Interviewer: How does a binder cover exposed leucine and alanine on a target while also accommodating the charged side chains and backbone polar groups beside them? That is the problem at this site on an XRE family transcriptional regulator from Brevundimonas.

The target sequence is: MNSDREQEGAVGNVTGAQLRAARGLLNMSVSDLSERTGLAINTIRKAEKTNGPAEVTTASARLLVTTLESAGVLFIAADRHGAGVRLESPDQEPLRRRRDKPSA

The starting minibinder, of 90 residues, is: SLEALADRVLEAALESPAVREFARENGIPWAEVLTGINLAVAAANGEPPDPDQIRRGIYAEREGSKVEIRFRDRVVPFAELLRLIRRDRQ

Predicted structure:
Amino acid sequence: MNSDREQEGAVGNVTGAQLRAARGLLNMSVSDLSERTGLAINTIRKAEKTNGPAEVTTASARLLVTTLESAGVLFIAADRHGAGVRLESPDQEPLRRRRDKPSA
Amino acid sequence: SLEALADRVLEAALESPAVREFARENGIPWAEVLTGINLAVAAANGEPPDPDQIRRGIYAEREGSKVEIRFRDRVVPFAELLRLIRRDRQ
């Protein structure tokens, strides 16, 4: 009787840590993600603030994950190891210019 | 608030098989359809598209009482997506 309650194909319990890591892999700012999703910057910052499940509606979490997946991130469900993210392609070029400083 | 309204419309779209089929039939990536809907809610509330959104080709504009969503070389009336959502709620 297992259903899609765990939302394995959807975001399920995406974590703020996963969202921050995904943006890091893509060298994408919160502002960039806001523009790509149409979500407010504050909404994204709130979602990423925790290391556990993102503090965001299920709809917004699905939009964030779907957008980041479309940009080349693979979200990895927890198994013997914790949840994580990785790039789909090893030579993926992020949108941002190389001279930008990635620090906050 | 605008964020709450956008969340409600987005949630309804996520639960709509008709909207998902629309994306598939028109070759529009699912993420872009969801982004377009979110942007369309903002446009309906008077927010103009951001220049980076226009450059990326996924944005929405209000023209009078109508909102249109651009998916690169395709233009889709927001009302059409809303009709699909309403159909699935019955």

Designer: Each candidate is compared with the baseline, meaning the best design so far. All structures and binding outcomes here are predicted rather than measured.

Interviewer: Does the binder substitution L34E make the association less stable?

Designer: Yes, it is predicted to be far less stable. Binder L34, on helix 3, only grazes target L63 and T66, yet the glutamate variant has no reliable placement on the target. A charge beside that leucine is probably costly to shield from water.

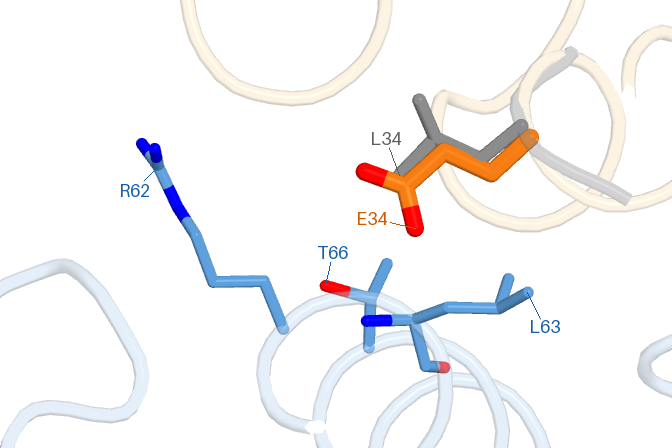
L34E laid onto the baseline pose near target R62, L63 and T66, with the old side chain gray, the new one orange and target residues blue. Only one of the repeated predictions is pictured each time, with dashes for its possible hydrogen bonds; the discussion ignores those that don't recur across predictions.

Interviewer: Is L14E expected to keep, gain or lose binding?

Designer: It is expected to lose a great deal. On helix 1, binder L14 rests against target A59 and R62, while glutamate leaves the pose uncertain. Any attraction to the arginine apparently cannot replace nonpolar packing.

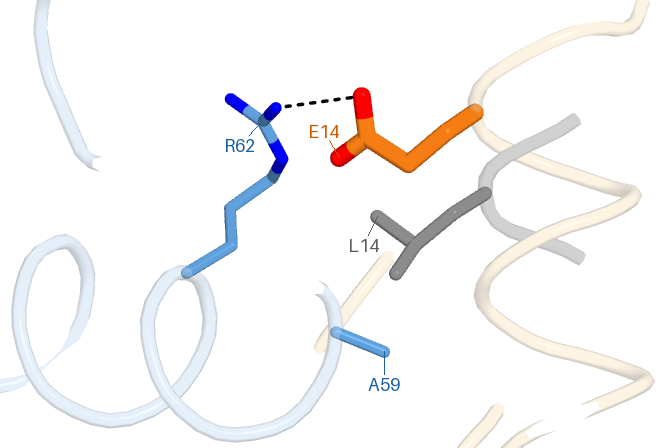
L14E beside target A59 and R62.

Interviewer: With T35E and R56N together, does the binder become less sticky?

Designer: Yes, much less sticky in the prediction. Binder T35, on helix 3, hydrogen-bonds to the backbone of target R36 and lies against target T37. Binder R56, on helix 4, forms a salt bridge with target E35 and leans on target R36 despite their like charges. The candidate has no dependable pose, and neither substitution can be blamed alone.

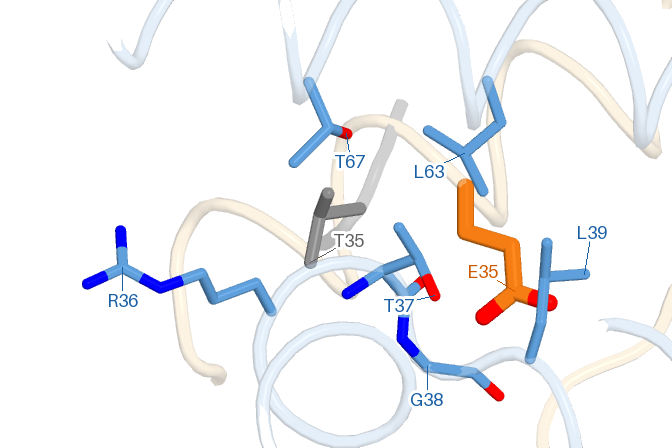
T35E among target R36, T37, G38 and L63.

Interviewer: Would L34V make binding worse or better?

Designer: Far worse, as modelled. No clear arrangement replaces the one in which leucine brushes target L63 and T66. Valine is nonpolar too, but it is shorter and branches near the backbone, so it may both reach less well and weaken helix 3.

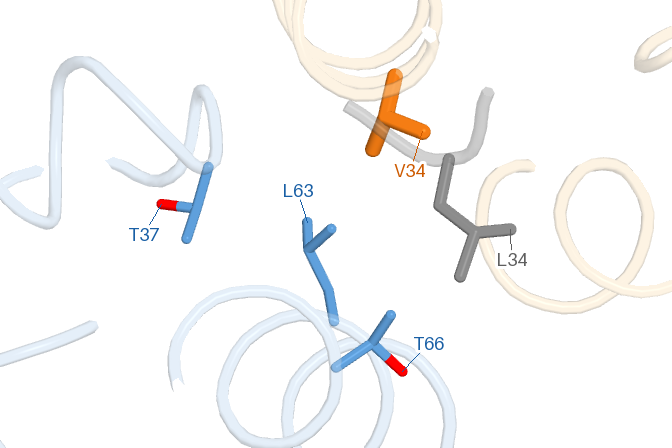
L34V near target T37, L63 and T66.

Interviewer: Is binding preserved, improved or reduced following L10F?

Designer: Predicted binding is sharply reduced. Binder L10, on helix 1, nestles against target A59 and L63, whereas the phenylalanine variant cannot be placed with confidence. A rigid ring may be too bulky for that space.

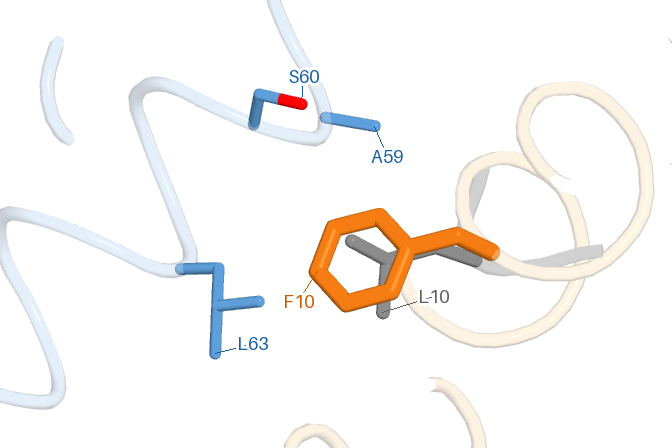
L10F laid onto the baseline pose beside target A59, S60 and L63.

Interviewer: Where does R56P land relative to the baseline?

Designer: Far below it in predicted binding. The binder gives up the arginine that pairs with target E35 and lies along target R36, and its position becomes uncertain. Proline also lacks a backbone amide hydrogen, so it could disrupt helix 4.

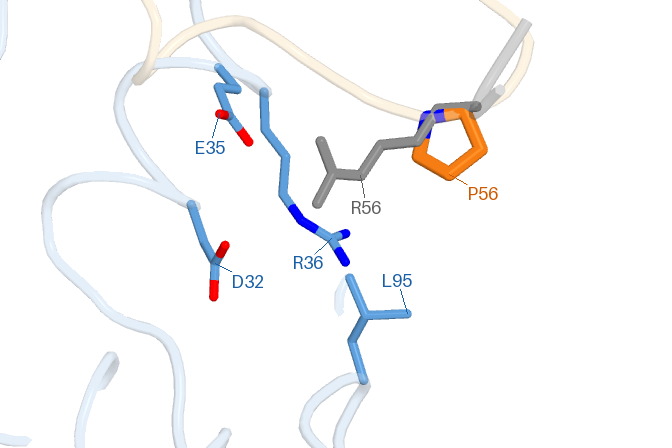
R56P overlaid on the baseline pose near target D32, E35 and R36.

Interviewer: Does L14P make the association less stable?

Designer: Yes, computed stability falls steeply. Leucine's packing against target A59 and R62 gives way to an unresolved interface. Proline probably covers that surface poorly and may kink helix 1.

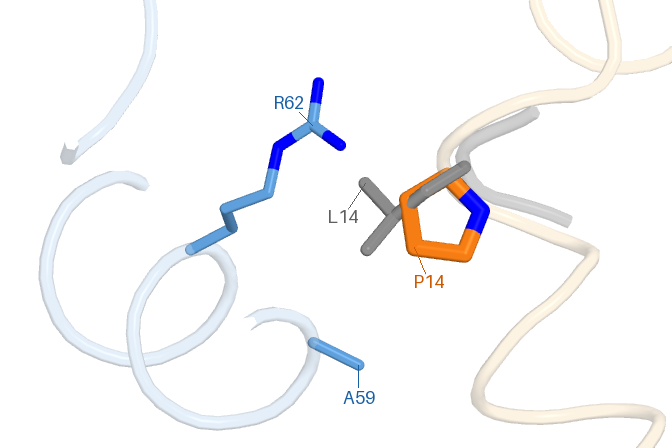
L14P overlaid on the baseline pose beside target A59 and R62.

Interviewer: Should Q53F keep, gain or lose binding?

Designer: A large loss is expected. Binder Q53, on helix 4, only skims target E35, and no trustworthy pose emerges with phenylalanine. A nonpolar ring is plausibly a poor neighbour for a carboxylate, to which an amide could donate a hydrogen bond.

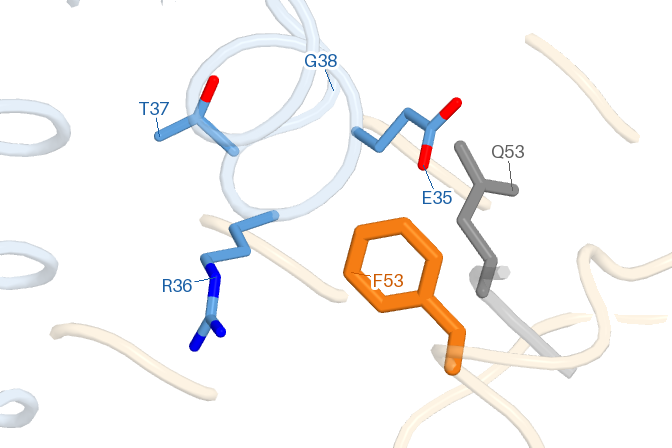
Q53F near target E35, R36, T37 and G38.

Interviewer: Does L34M leave the binder less sticky?

Designer: Yes, it is predicted to be less sticky, though the drop is smaller than with glutamate or valine. Leucine's light touch on target L63 and T66 again gives way to an uncertain pose. Flexible, nonpolar methionine may imitate leucine only in part.

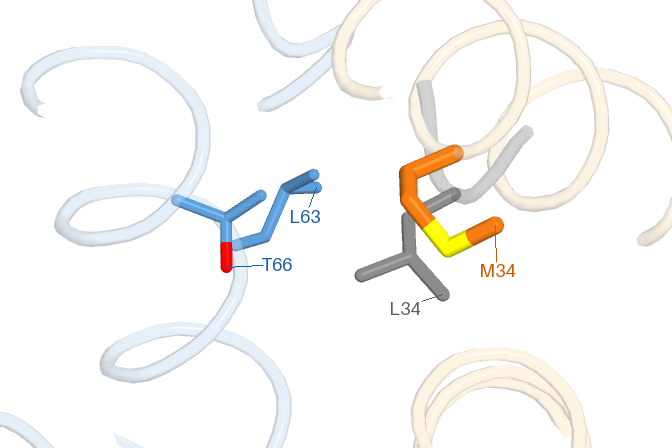
L34M beside target L63 and T66.

Interviewer: Would Q53N bind worse or better?

Designer: Worse, by prediction. Glutamine just reaches target E35, and the asparagine variant has no settled placement. Since the amide remains but the side chain is a carbon shorter, reach seems to matter along with polarity.

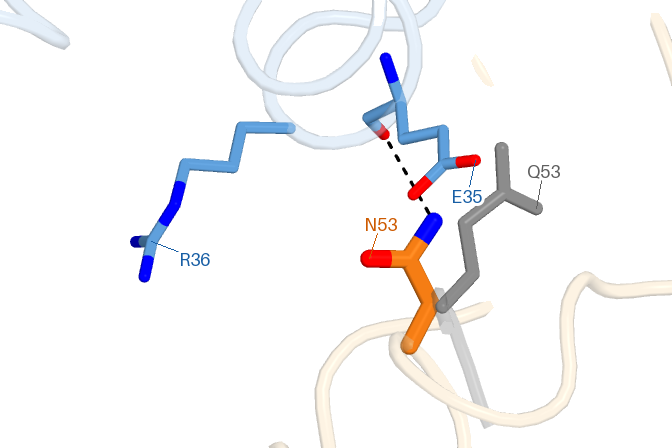
Q53N near target E35 and R36.

Interviewer: Does A31E preserve, improve or reduce binding?

Designer: It reduces modelled binding. Binder A31, on helix 3, sits against target T66, while the contacts of the glutamate cannot be assigned reliably. A spot that suits a methyl group may not accept a longer, charged side chain.

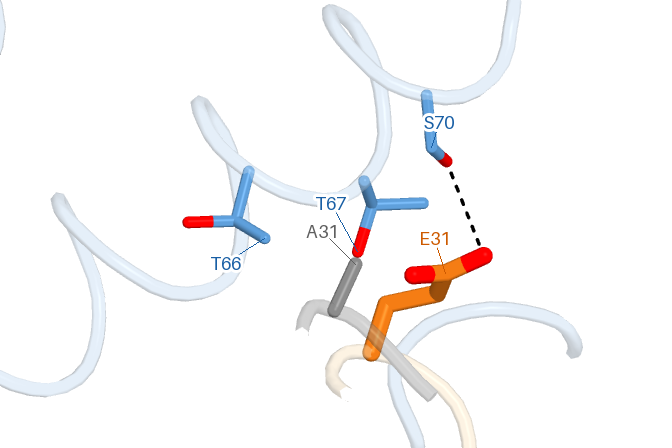
A31E beside target T66, T67 and S70.

Interviewer: Where does N38I stand against the baseline?

Designer: Below it in predicted binding. Binder N38, on helix 3, hydrogen-bonds to the backbone of target T37 and G38 and touches target L63. Isoleucine's side chain cannot make those bonds, which may be why the candidate lacks a convincing pose.

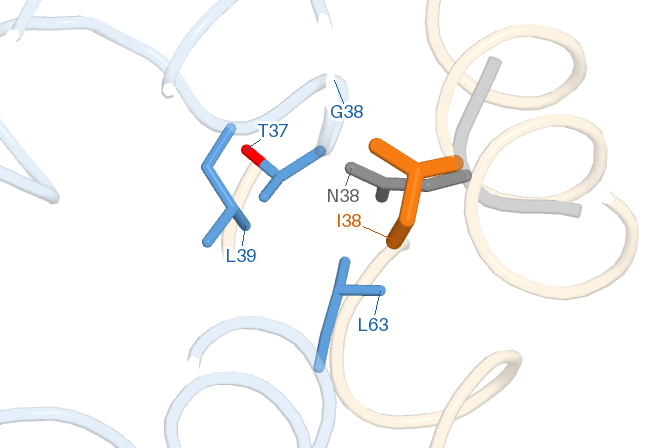
N38I among target T37, G38, L39 and L63.

Interviewer: Does T35S make the association less stable?

Designer: No, it is predicted to be far more stable, and this candidate becomes the baseline. Serine keeps threonine's hydrogen bond to the backbone of target R36 and its packing against target T37. Elsewhere, binder Q53 now presses against target E35 and hydrogen-bonds to its backbone. Removing a methyl group while keeping the hydroxyl may let the binder settle closer.

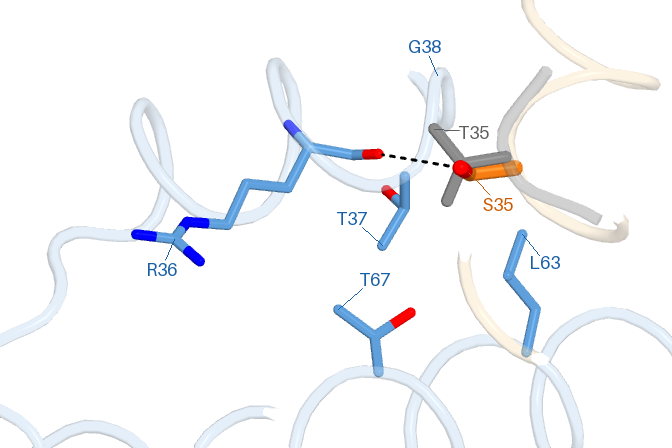
T35S among target R36, T37, G38 and L63.

Interviewer: With S35 carried forward, is the pair L34T and D50V expected to keep, gain or lose binding?

Designer: It is expected to lose heavily. In this baseline, binder L34 rests on target T66, and binder D50, in a loop, touches the like-charged target E35. The double substitution leaves no credible pose. Losing leucine is a reasonable suspect given the other candidates at that position, but the two effects are not separated.

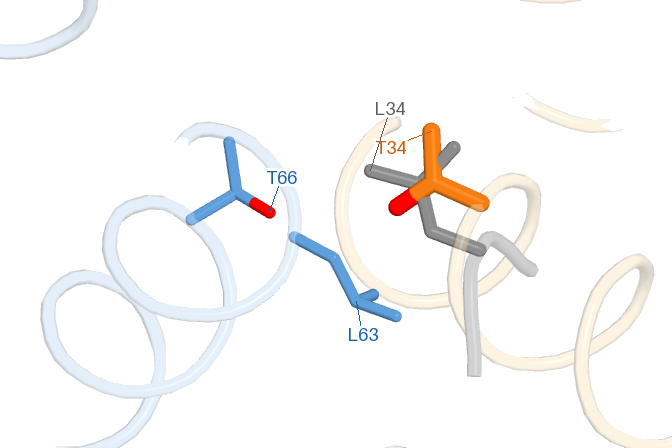
L34T beside target L63 and T66.

Interviewer: With N38Y, does the binder become less sticky?

Designer: Yes, much less sticky, as computed. The baseline asparagine bonds to the backbone of target T37 and lies against target G38, whereas tyrosine meets target L39 instead. Binder S35 also loses its bond to the backbone of target R36, and binder D52 and Q53 stop packing against target E35. As with isoleucine, the amide is gone, and the large ring may also displace its neighbours.

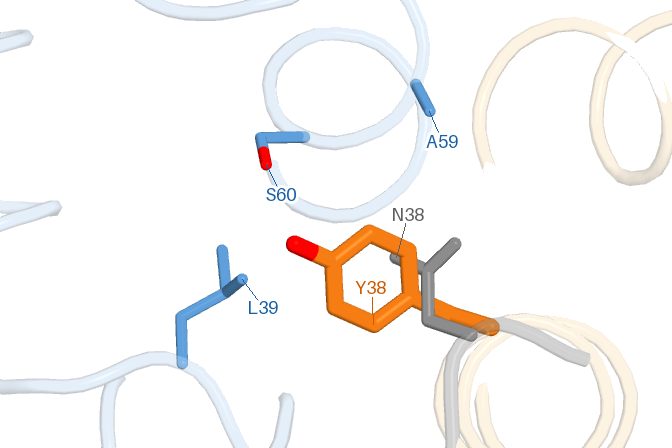
N38Y near target L39, A59 and S60, with the old binder laid onto the new pose.

Interviewer: Would L39M with A42R make the binder worse or better?

Designer: Better in predicted binding, so both helix 3 substitutions join the baseline. Binder L39 grazes target E35 and G38, and methionine extends that faint contact to target R36. Binder A42 has no consistent partner, while arginine just reaches target G38. Meanwhile, binder E3 loses a hydrogen bond to target T43, and binder N38 loses its packing against target G38. These contacts do not explain the gain, and neither substitution earns the credit alone.

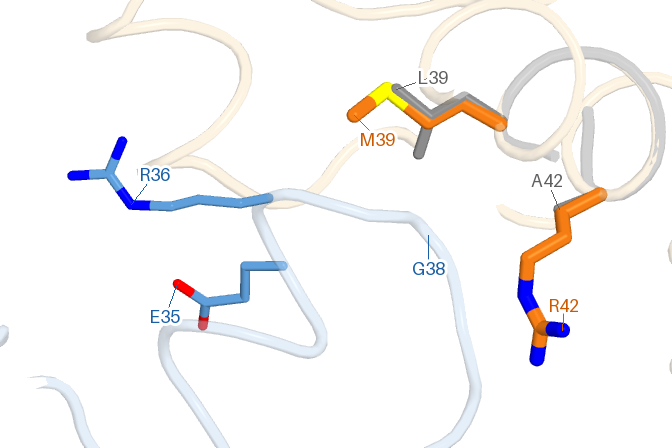
L39M and A42R near target E35, R36 and G38.

Interviewer: Is binding preserved, improved or reduced after L14F?

Designer: It is predicted to improve, and F14 is carried forward. Leucine lies against target A59 and R62, while the ring covers target R62 and L63. Binder R42 gains a hydrogen bond to the backbone of target G38, and binder R20 is no longer close to the like-charged target R62. Taken with the glutamate and proline results, this suggests that the position favors a broad nonpolar side chain on an intact helix.

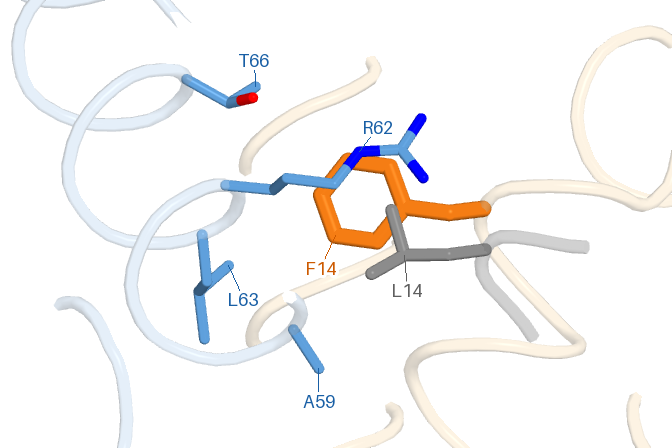
L14F beside target A59, R62, L63 and T66.

Interviewer: Where does D50S land relative to that baseline?

Designer: About on par in predicted binding, so the baseline keeps D50. Serine replaces a like-charge approach to target E35 with a hydrogen bond to it. That looks favorable, so the contacts alone do not account for the tie. Water may blunt both interactions at this loop.

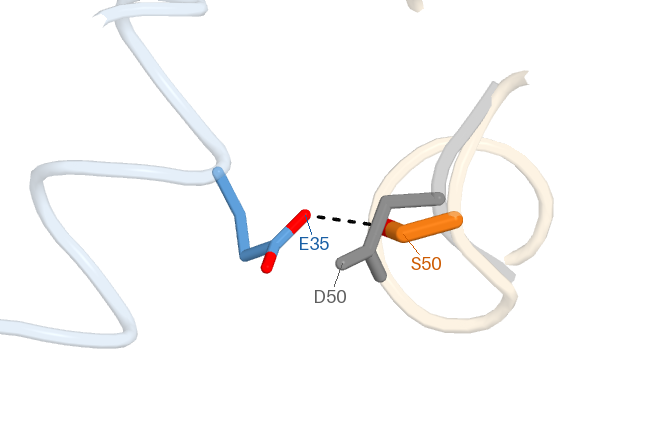
D50S beside target E35.

Interviewer: Which candidate ranks highest overall?

Designer: The one carrying L14F, T35S, L39M and A42R. It is predicted to bind far better than the start, with a confidently modelled interface.

Its sequence is: SLEALADRVLEAAFESPAVREFARENGIPWAEVLSGINMAVRAANGEPPDPDQIRRGIYAEREGSKVEIRFRDRVVPFAELLRLIRRDRQ

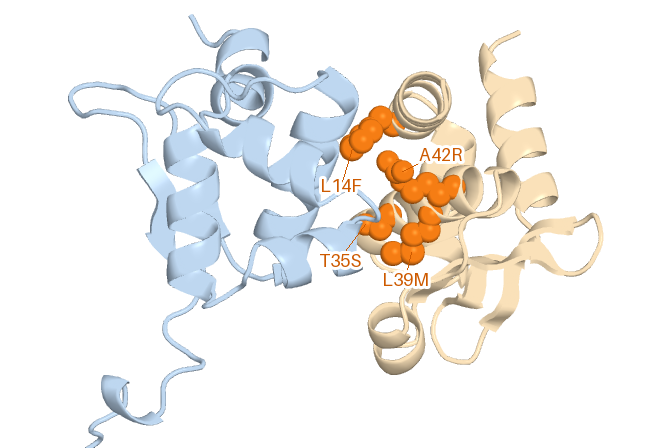
The whole final complex, with the target pale blue, the binder pale orange and side chains that differ from the start as orange spheres.

Interviewer: What does this target want from a binder?

Designer: The predictions favor closely fitted nonpolar side chains along the target helix bearing A59, R62, L63 and T66. On the binder, that means leucine at 10, phenylalanine at 14, alanine at 31 and leucine at 34, which is sensitive despite its modest contact. In the final model, binder D7 also hydrogen-bonds to target T57 and binder E15 forms a salt bridge with target R62, though no candidate varies either.

Along target E35 to G38, the predictions favor hydrogen bonds to the backbone, supplied by the binder's small S35, its amides N38 and Q53, and its long R42, whose benefit is seen only together with M39. Binder R56 lies against target R36 and seems worth keeping, although its starting salt bridge is absent from the final model.

They disfavor glutamate at binder positions 14, 31 and 34, proline in the contacting helices, and valine or methionine for L34. They also disfavor replacing the amide at 38 or shortening the one at 53. Aromatic bulk depends on location: it helps predicted binding at 14 but severely harms it at 10, 38 and 53.